The target is an antitoxin Xre/MbcA/ParS-like toxin-binding domain-containing protein from Xanthomonadales.

Target sequence: MSRGVIGKLKEQGAVDSAIKQKKIPVKAAGFRNYLRRATLAERIKLEREGVPSEVVSDLITVIGVSTNNFQRYAGIPKATFTLRMRDKLLFSGTQGQSVVGILDLINQVEDMLAADPDNPDAKNFDVERWVGEWIERPQPALGGLAPAEVMDTPTGRASVMRVLGAIQSGAYQ

Starting nanobody, numbered sequentially along the chain: QLQLVESGGGLVQAGGSMRLSCAASRNFSILIWGWHRQAPGKQRELVAKIEGGKPDYADSVKGRFTISRDNTKNTVYLQMNSLKVEDTAVYYCAAALLSTLEYYWGQGTQVTVSS

A model of the two together, with the target as the first chain:
Amino acid sequence: MSRGVIGKLKEQGAVDSAIKQKKIPVKAAGFRNYLRRATLAERIKLEREGVPSEVVSDLITVIGVSTNNFQRYAGIPKATFTLRMRDKLLFSGTQGQSVVGILDLINQVEDMLAADPDNPDAKNFDVERWVGEWIERPQPALGGLAPAEVMDTPTGRASVMRVLGAIQSGAYQ
Amino acid sequence: QLQLVESGGGLVQAGGSMRLSCAASRNFSILIWGWHRQAPGKQRELVAKIEGGKPDYADSVKGRFTISRDNTKNTVYLQMNSLKVEDTAVYYCAAALLSTLEYYWGQGTQVTVSS
Repeated sequence: MSRGVIGKLKEQGAVDSAIKQKKIPVKAAGFRNYLRRATLAERIKLEREGVPSEVVSDLITVIGVSTNNFQRYAGIPKATFTLRMRDKLLFSGTQGQSVVGILDLINQVEDMLAADPDNPDAKNFDVERWVGEWIERPQPALGGLAPAEVMDTPTGRASVMRVLGAIQSGAYQ
Repeated sequence: QLQLVESGGGLVQAGGSMRLSCAASRNFSILIWGWHRQAPGKQRELVAKIEGGKPDYADSVKGRFTISRDNTKNTVYLQMNSLKVEDTAVYYCAAALLSTLEYYWGQGTQVTVSS
């Protein structure tokens, strides 16, 4: 009992301290902007410490997917997901890296759109909802697999980002 | 769904200029416009693209070709100056649709640069 309380307070205190000191947002959109602006050192520290469960909760909501599907996308076992969400803990290690990878995907699509300030459809485009739909679409460059089937691995995430880069360059898939 | 219609091709003398146009059939949001070309017996190659107002060109056409777009008309243009015989090809318009991130293609327009 006391060790669980101390561990919970320690993890909560670490999250609170990082948020207050760096003004790190706890909503998905603000957190994505933090990642976009983060220094190398800040990004490494975040990847080591983990992503707050509150950010993950908001991310699931804004991309419009089920919690079961998100667990599959990020490679997070149900028991781990339930514990971290219930106790408002961090997703660290490979699971945190998978969540950051999904956030990076959204950022990349948003950046592609932001390069076109004269397109009124881009200004009102719900990038997060779009990614939640697109992640399920099979891609020829992934051998017919959807991003959702490979985003749980570092190789898969790198491959998905290459698909976006090929679209930008005009290379065929 | 999306149909792309090229126009403006034809015969031109070396050193001359030509402007290609490509119009989308509907007001879909286009993320990336591109021009590709295919000379006889060769593979199709990217000539120019424009994404978010930022053009990019193949080395072989830099300084001679200019890509531009008019979002209000759902149209992309390729201005080709100082044309060379080796620019002779079928030119294809391509567009990556915002909703799918897949490319759609026009049927192509012939550009022939003589002597």

The structures and binding effects described here are all computed, and only experiments could confirm them.

## Mutant 1: L101I/Y103P

Changing two residues of the binder's CDR3, L101I/Y103P, is predicted to be harmful. Isoleucine brings a branch closer to the backbone, while proline replaces an aromatic ring and restricts the loop's shape. Neither this mutant nor the starting design can be placed reliably on the target, so contacts cannot explain the result.

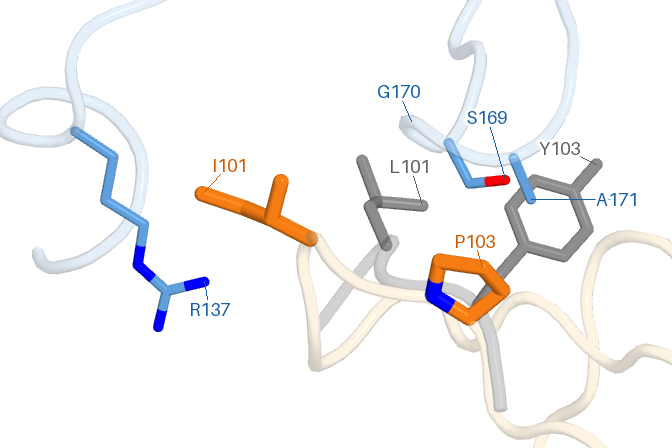
L101I/Y103P near target R137, S169, G170 and A171, with the old binder laid onto the new pose, old side chains in gray, new ones in orange and target residues in blue. Dashes in these pictures mark polar contacts in a single prediction; the text counts only contacts that most of the models share.

## Mutant 2: S29L

S29L, in CDR1, is predicted to be harmless, with no clear gain. A small polar side chain becomes a larger hydrophobic one, but the binder's position remains uncertain. The starting design stays the running best.

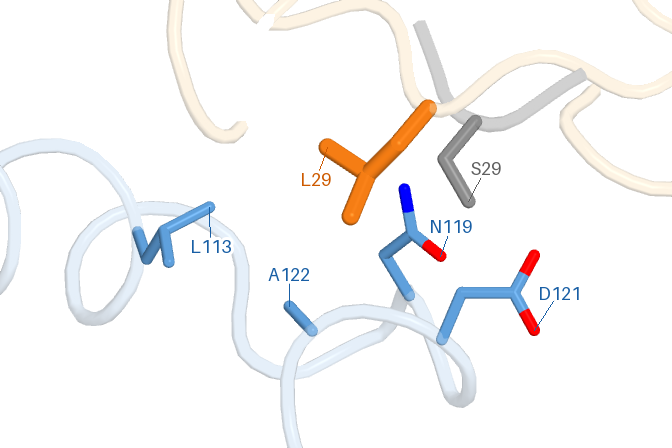
S29L with target L113, N119, D121 and A122.

## Mutant 3: K49T/G52Y

The CDR2 pair K49T/G52Y is predicted to be harmful. It removes a positive charge and replaces a flexible glycine with a bulky ring. Without a trustworthy pose or separate tests on this design, neither mutation can be singled out.

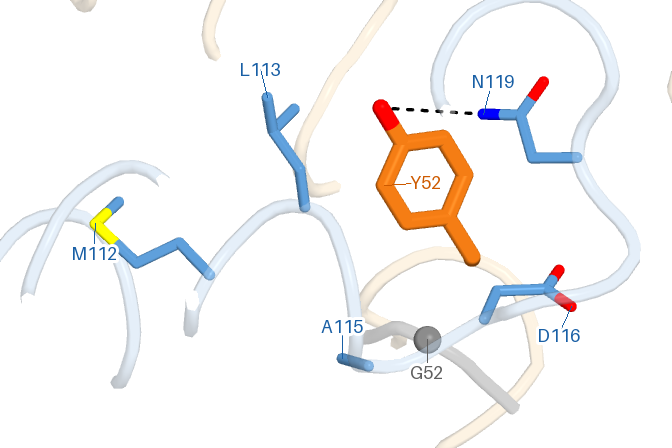
G52Y with target M112, L113, A115, D116 and N119.

## Mutant 4: I30Q/I32T

For I30Q/I32T, the predicted effect is harmful. Two hydrophobic CDR1 residues become polar, which might cost packing against the target or within the nanobody. The modelled complex is too uncertain to tell.

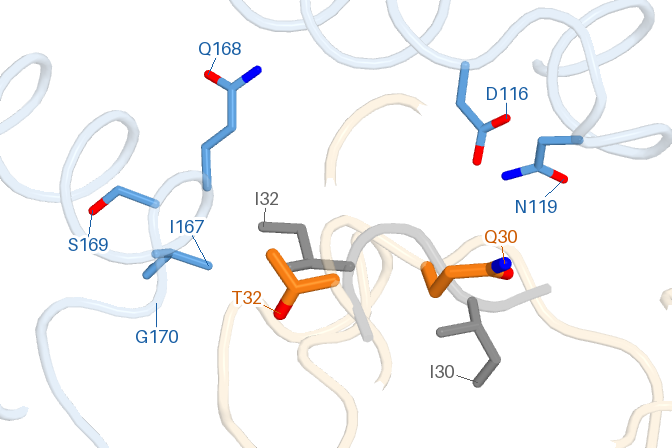
I30Q/I32T with target D116, N119 and I167 through G170.

## Mutant 5: S29N/S99R

Together, S29N/S99R are predicted to be harmful. CDR1 gains an amide and CDR3 a long, positively charged side chain, with no dependable contacts to interpret. The starting design is kept.

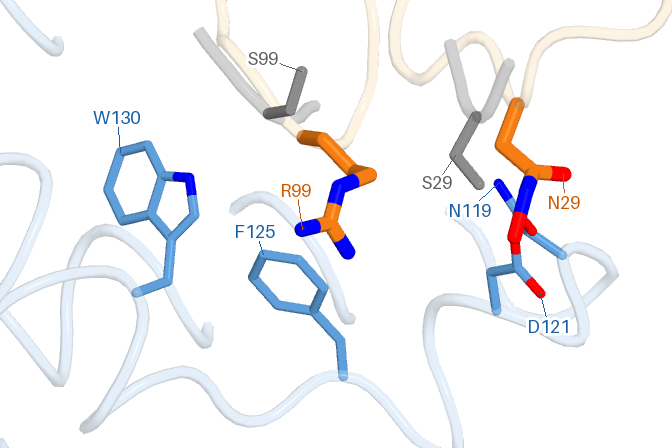
S29N/S99R with target N119, D121, F125 and W130.

## Mutant 6: L98F

L98F, in CDR3, is predicted to be helpful. The binder now takes a credible pose, in which F98 rests against the target's helix residue L113 and loop residues N119, D121, A122 and F125. Phenylalanine offers a broader, flatter surface than leucine, and it probably fills the space between helix and loop well enough to anchor CDR3. This mutant becomes the running best.

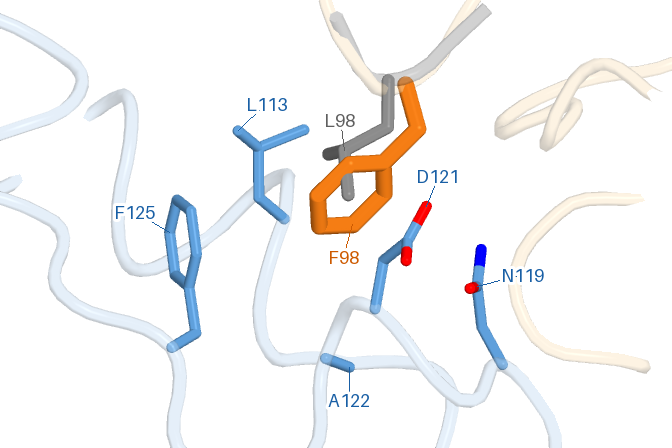
L98F with target L113, N119, D121, A122 and F125.

## Mutant 7: S29R

Added to the new running best, S29R is predicted to be harmful. The binder's S29 forms hydrogen bonds with target N119 and D121, whereas the arginine version has no reliable pose. A positive charge might look attractive beside an aspartate, but a salt bridge also needs room and suitable geometry. Arginine may simply be too long for this spot.

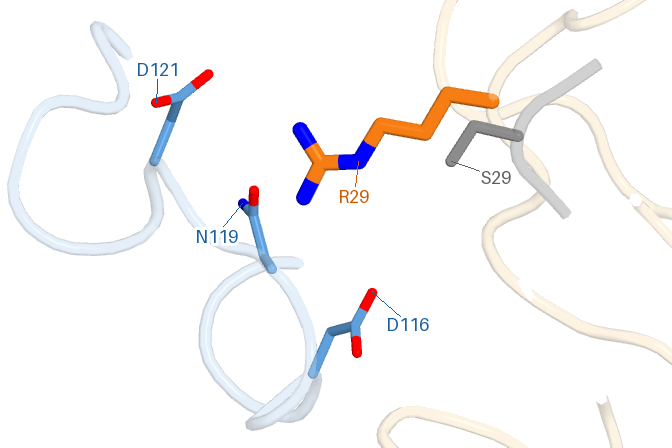
S29R with target D116, N119 and D121.

## Mutant 8: G52Y

G52Y, this time without K49T, is predicted to be very harmful. The CDR2 glycine only grazes target D116, yet replacing it leaves the binder's placement unresolved. The ring may crowd the interface, or the loop may need backbone angles that glycine adopts most easily. A residue with little contact is not necessarily free to change.

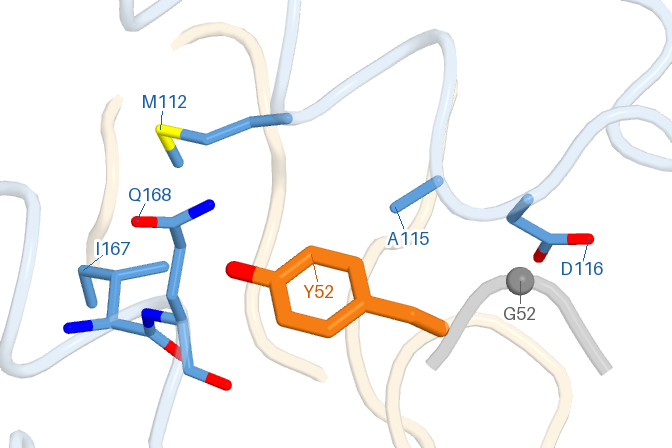
G52Y with target M112, A115, D116, I167 and Q168.

## Mutant 9: I32V/L101V

The prediction for I32V/L101V is strongly harmful. In the running best, I32 of CDR1 lies against target I167 and Q168, and L101 of CDR3 meets a hydrophobic patch formed by target M112, W130 and I167. Each valine is one carbon smaller, and with both present no convincing pose remains. The smaller side chains plausibly fall short of these helical surfaces, though their separate effects are unknown.

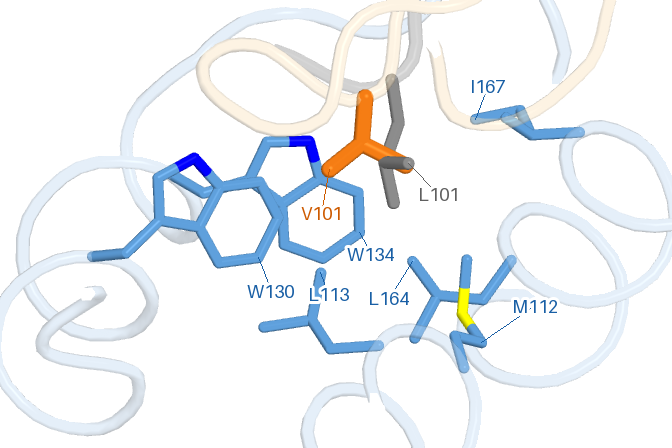
L101V with target M112, L113, W130, W134, L164 and I167.

## Mutant 10: E51Y/S99K

E51Y/S99K is predicted to be helpful. In CDR2, Y51 retains the hydrogen bond that glutamate makes with target Q168 and adds one to the backbone of target M112. Its ring also packs against target M112, A115 and Q168, so one side chain supplies both polar and nonpolar contact.

In CDR3, K99 keeps serine's backbone hydrogen bond to target W130 and reaches target D121. Elsewhere, binder S29 gains packing against D121, while binder T100 loses its backbone hydrogen bond to target W134. The tyrosine's new contacts offer a plausible explanation, but the credit cannot be divided. Both mutations join L98F in the running best.

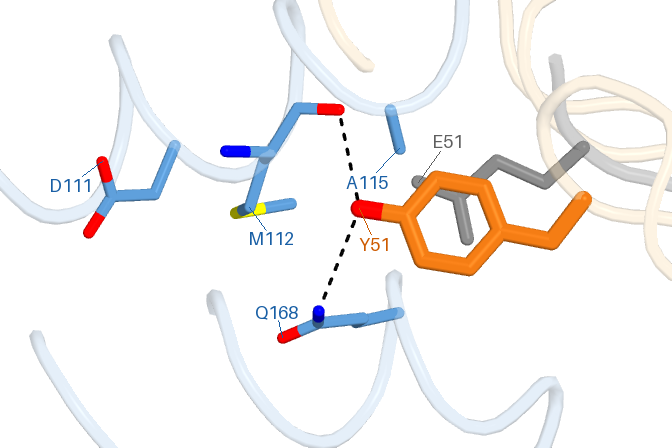
E51Y with target D111, M112, A115 and Q168.

## Mutant 11: I30N/L101V

The combination I30N/L101V is predicted to be very harmful, and the pose again becomes unreliable. Before the change, binder I30 only brushes target D116 and N119, while binder L101 sits against target M112 and W130. Both mutants containing L101V suffer large losses, which suggests that leucine's reach matters. Each carries a second mutation, however, so this remains an inference.

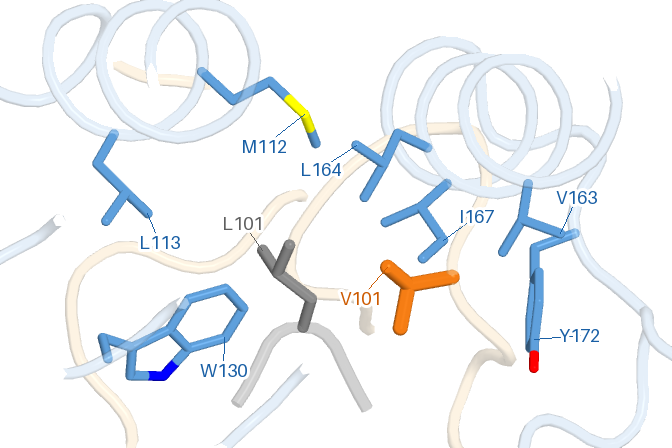
L101V laid onto the earlier design's pose, with target residues including M112, W130 and I167.

## Mutant 12: Y103S

Y103S, in CDR3, is predicted to be harmless, leaving the design about as good as before. Tyrosine contacts target I167 and Y172, and serine keeps only the contact with Y172. Meanwhile, binder K99 forms a salt bridge with target D121, which may offset the lost packing. The running best keeps Y103.

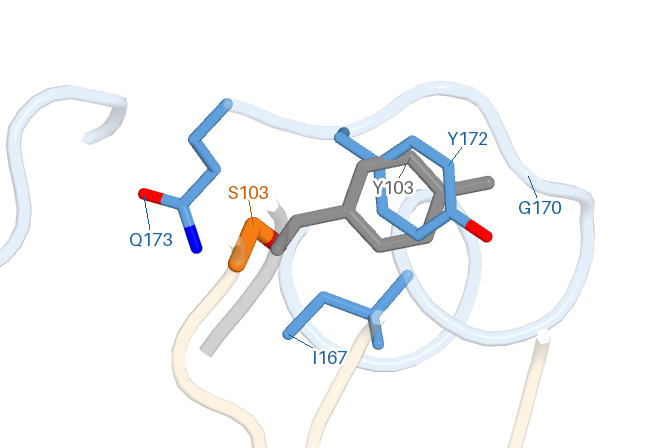
Y103S with target I167, G170, Y172 and Q173.

## Mutant 13: T100P

A strongly harmful effect is predicted for T100P. This CDR3 threonine makes only glancing contact with target W130, W134 and R137, and proline keeps just the touch on R137.

The larger change is in its neighbours. Binder F98 loses its packing against target N119, D121 and A122 and picks up target V109. New contacts from binder K99 to target F125 and from binder Y103 to target G170 do not make up for the loss. Proline's constrained backbone probably reshapes CDR3 and draws F98 partly out of its site.

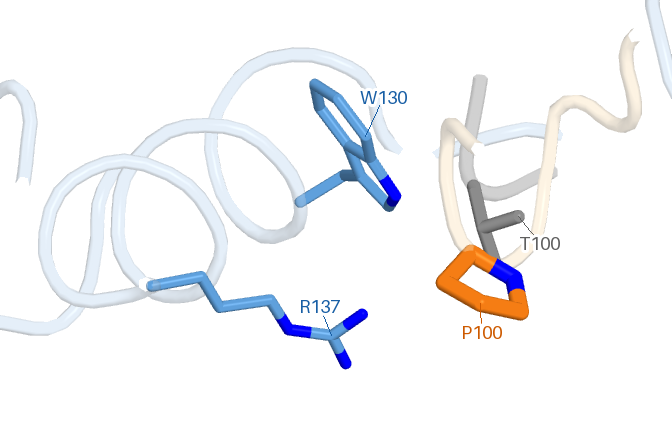
T100P with target W130 and R137.

## Mutant 14: S29V

Back in CDR1, S29V is predicted to be harmful. Serine hydrogen-bonds to target N119 and D121 and packs against the latter, while valine scarcely contacts either. Valine has no hydroxyl, and its branched shape may keep CDR1 from approaching this polar loop.

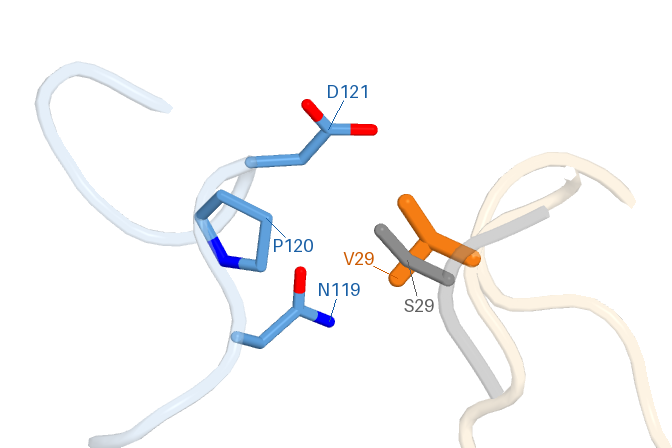
S29V with target N119, P120 and D121.

## Mutant 15: S29H

S29H is also predicted to be harmful. Histidine forms a hydrogen bond with target D116 and leans on target N119, but serine's bonds to N119 and D121 disappear. Binder K99 loses its packing against D121 as well. The new bond appears to be a poor exchange for the original fit.

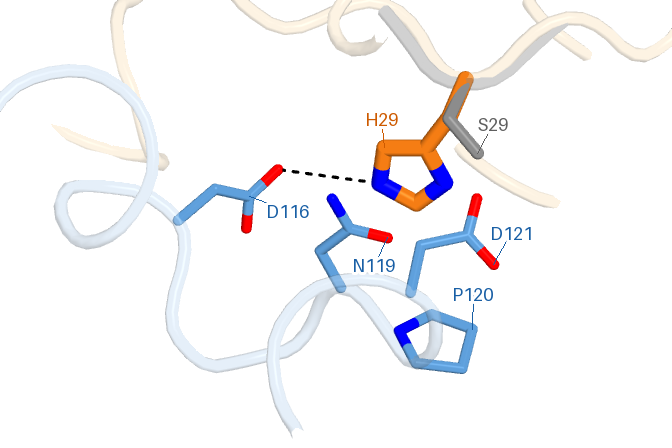
S29H with target D116, N119, P120 and D121.

## Mutant 16: S29G

S29G is predicted to be helpful. The serine side chain is gone, but G29 hydrogen-bonds to target D121 through its own backbone. The backbone of binder I30 now bonds to target N119, and binder K99 gains packing against target F125.

Glycine probably lets the CDR1 main chain settle against the target loop and take over serine's role. That fits the losses with the larger arginine, valine and histidine. The neutral S29L result comes from a design without a reliable pose, where there may be no close fit to disturb. S29G is carried into the running best.

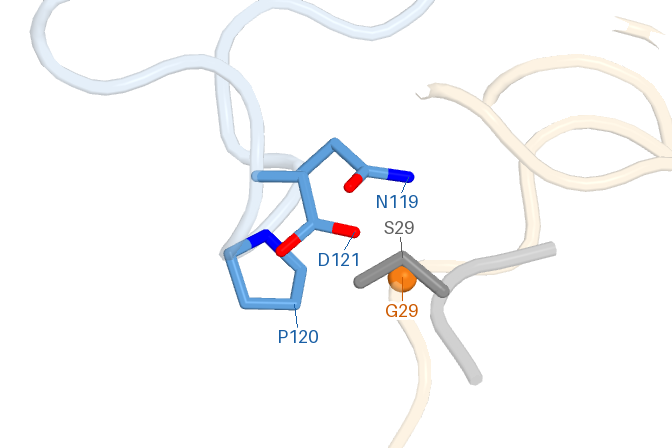
S29G with target N119, P120 and D121.

## Mutant 17: Y51F

Y51F, which removes a hydroxyl from CDR2, is predicted to be very harmful. The ring still packs against target M112, A115 and Q168, but the hydrogen bonds to Q168 and the M112 backbone are lost. Binder K49 also loses its bonds to the backbone of target Q168 and S169, and binder K99 no longer packs against target D121. A new contact between binder Y103 and target G170 does not compensate. This single change isolates the hydroxyl, which seems to hold CDR2 in position across the target's helices.

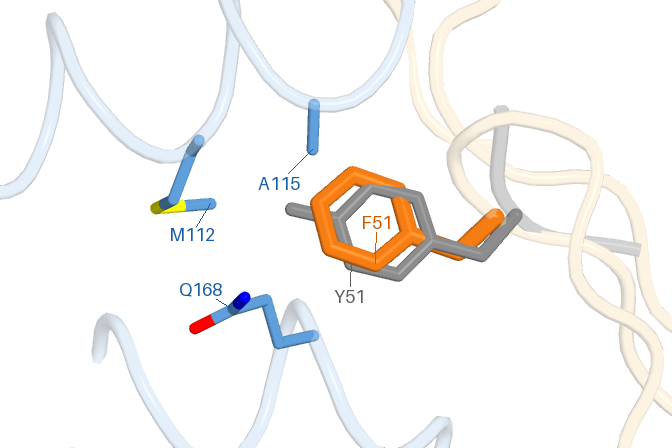
Y51F with target M112, A115 and Q168.

## The resulting design

The best design overall is mutant 16, carrying S29G/E51Y/L98F/S99K. It is predicted to be far better than the starting nanobody, and its modelled interface is moderately confident.

Final sequence: QLQLVESGGGLVQAGGSMRLSCAASRNFGILIWGWHRQAPGKQRELVAKIYGGKPDYADSVKGRFTISRDNTKNTVYLQMNSLKVEDTAVYYCAAALFKTLEYYWGQGTQVTVSS

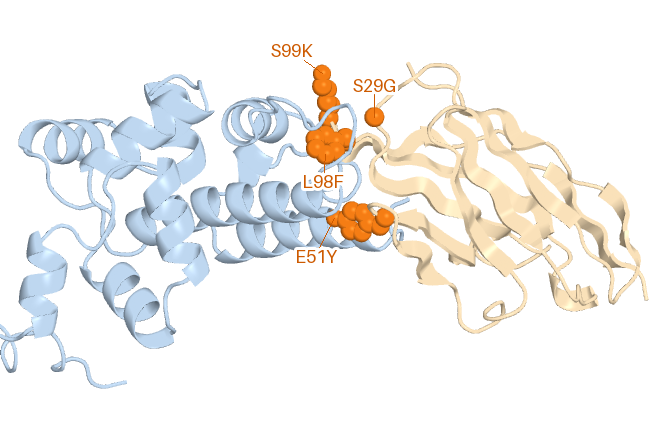
The whole final complex, with the target in pale blue, the binder in pale orange and side chains that differ from the start as orange spheres.

## What this target wants from a binder

The predictions favor two aromatic anchors. Phenylalanine at binder position 98 sits between target L113 and the loop spanning N119 to F125. Tyrosine at position 51 links target M112 and Q168, and needs its hydroxyl to do so. At position 29 they favor glycine, with serine next, apparently so that the CDR1 backbone can bond to target N119 and D121.

Around these positions, the models support keeping the binder's hydrophobic I32 against target Q168 and its L101 against target M112, W130 and I167. Binder K49 bonds to the target backbone at Q168 and S169, and binder K99 contacts target D121, F125 and W130. None of these four binder positions is tested alone. Position 103 is more tolerant, accepting serine with little change.

The predictions argue against larger side chains at 29, phenylalanine at 51, a bulky ring at 52, proline at 100 and, less certainly, a shorter side chain at 101.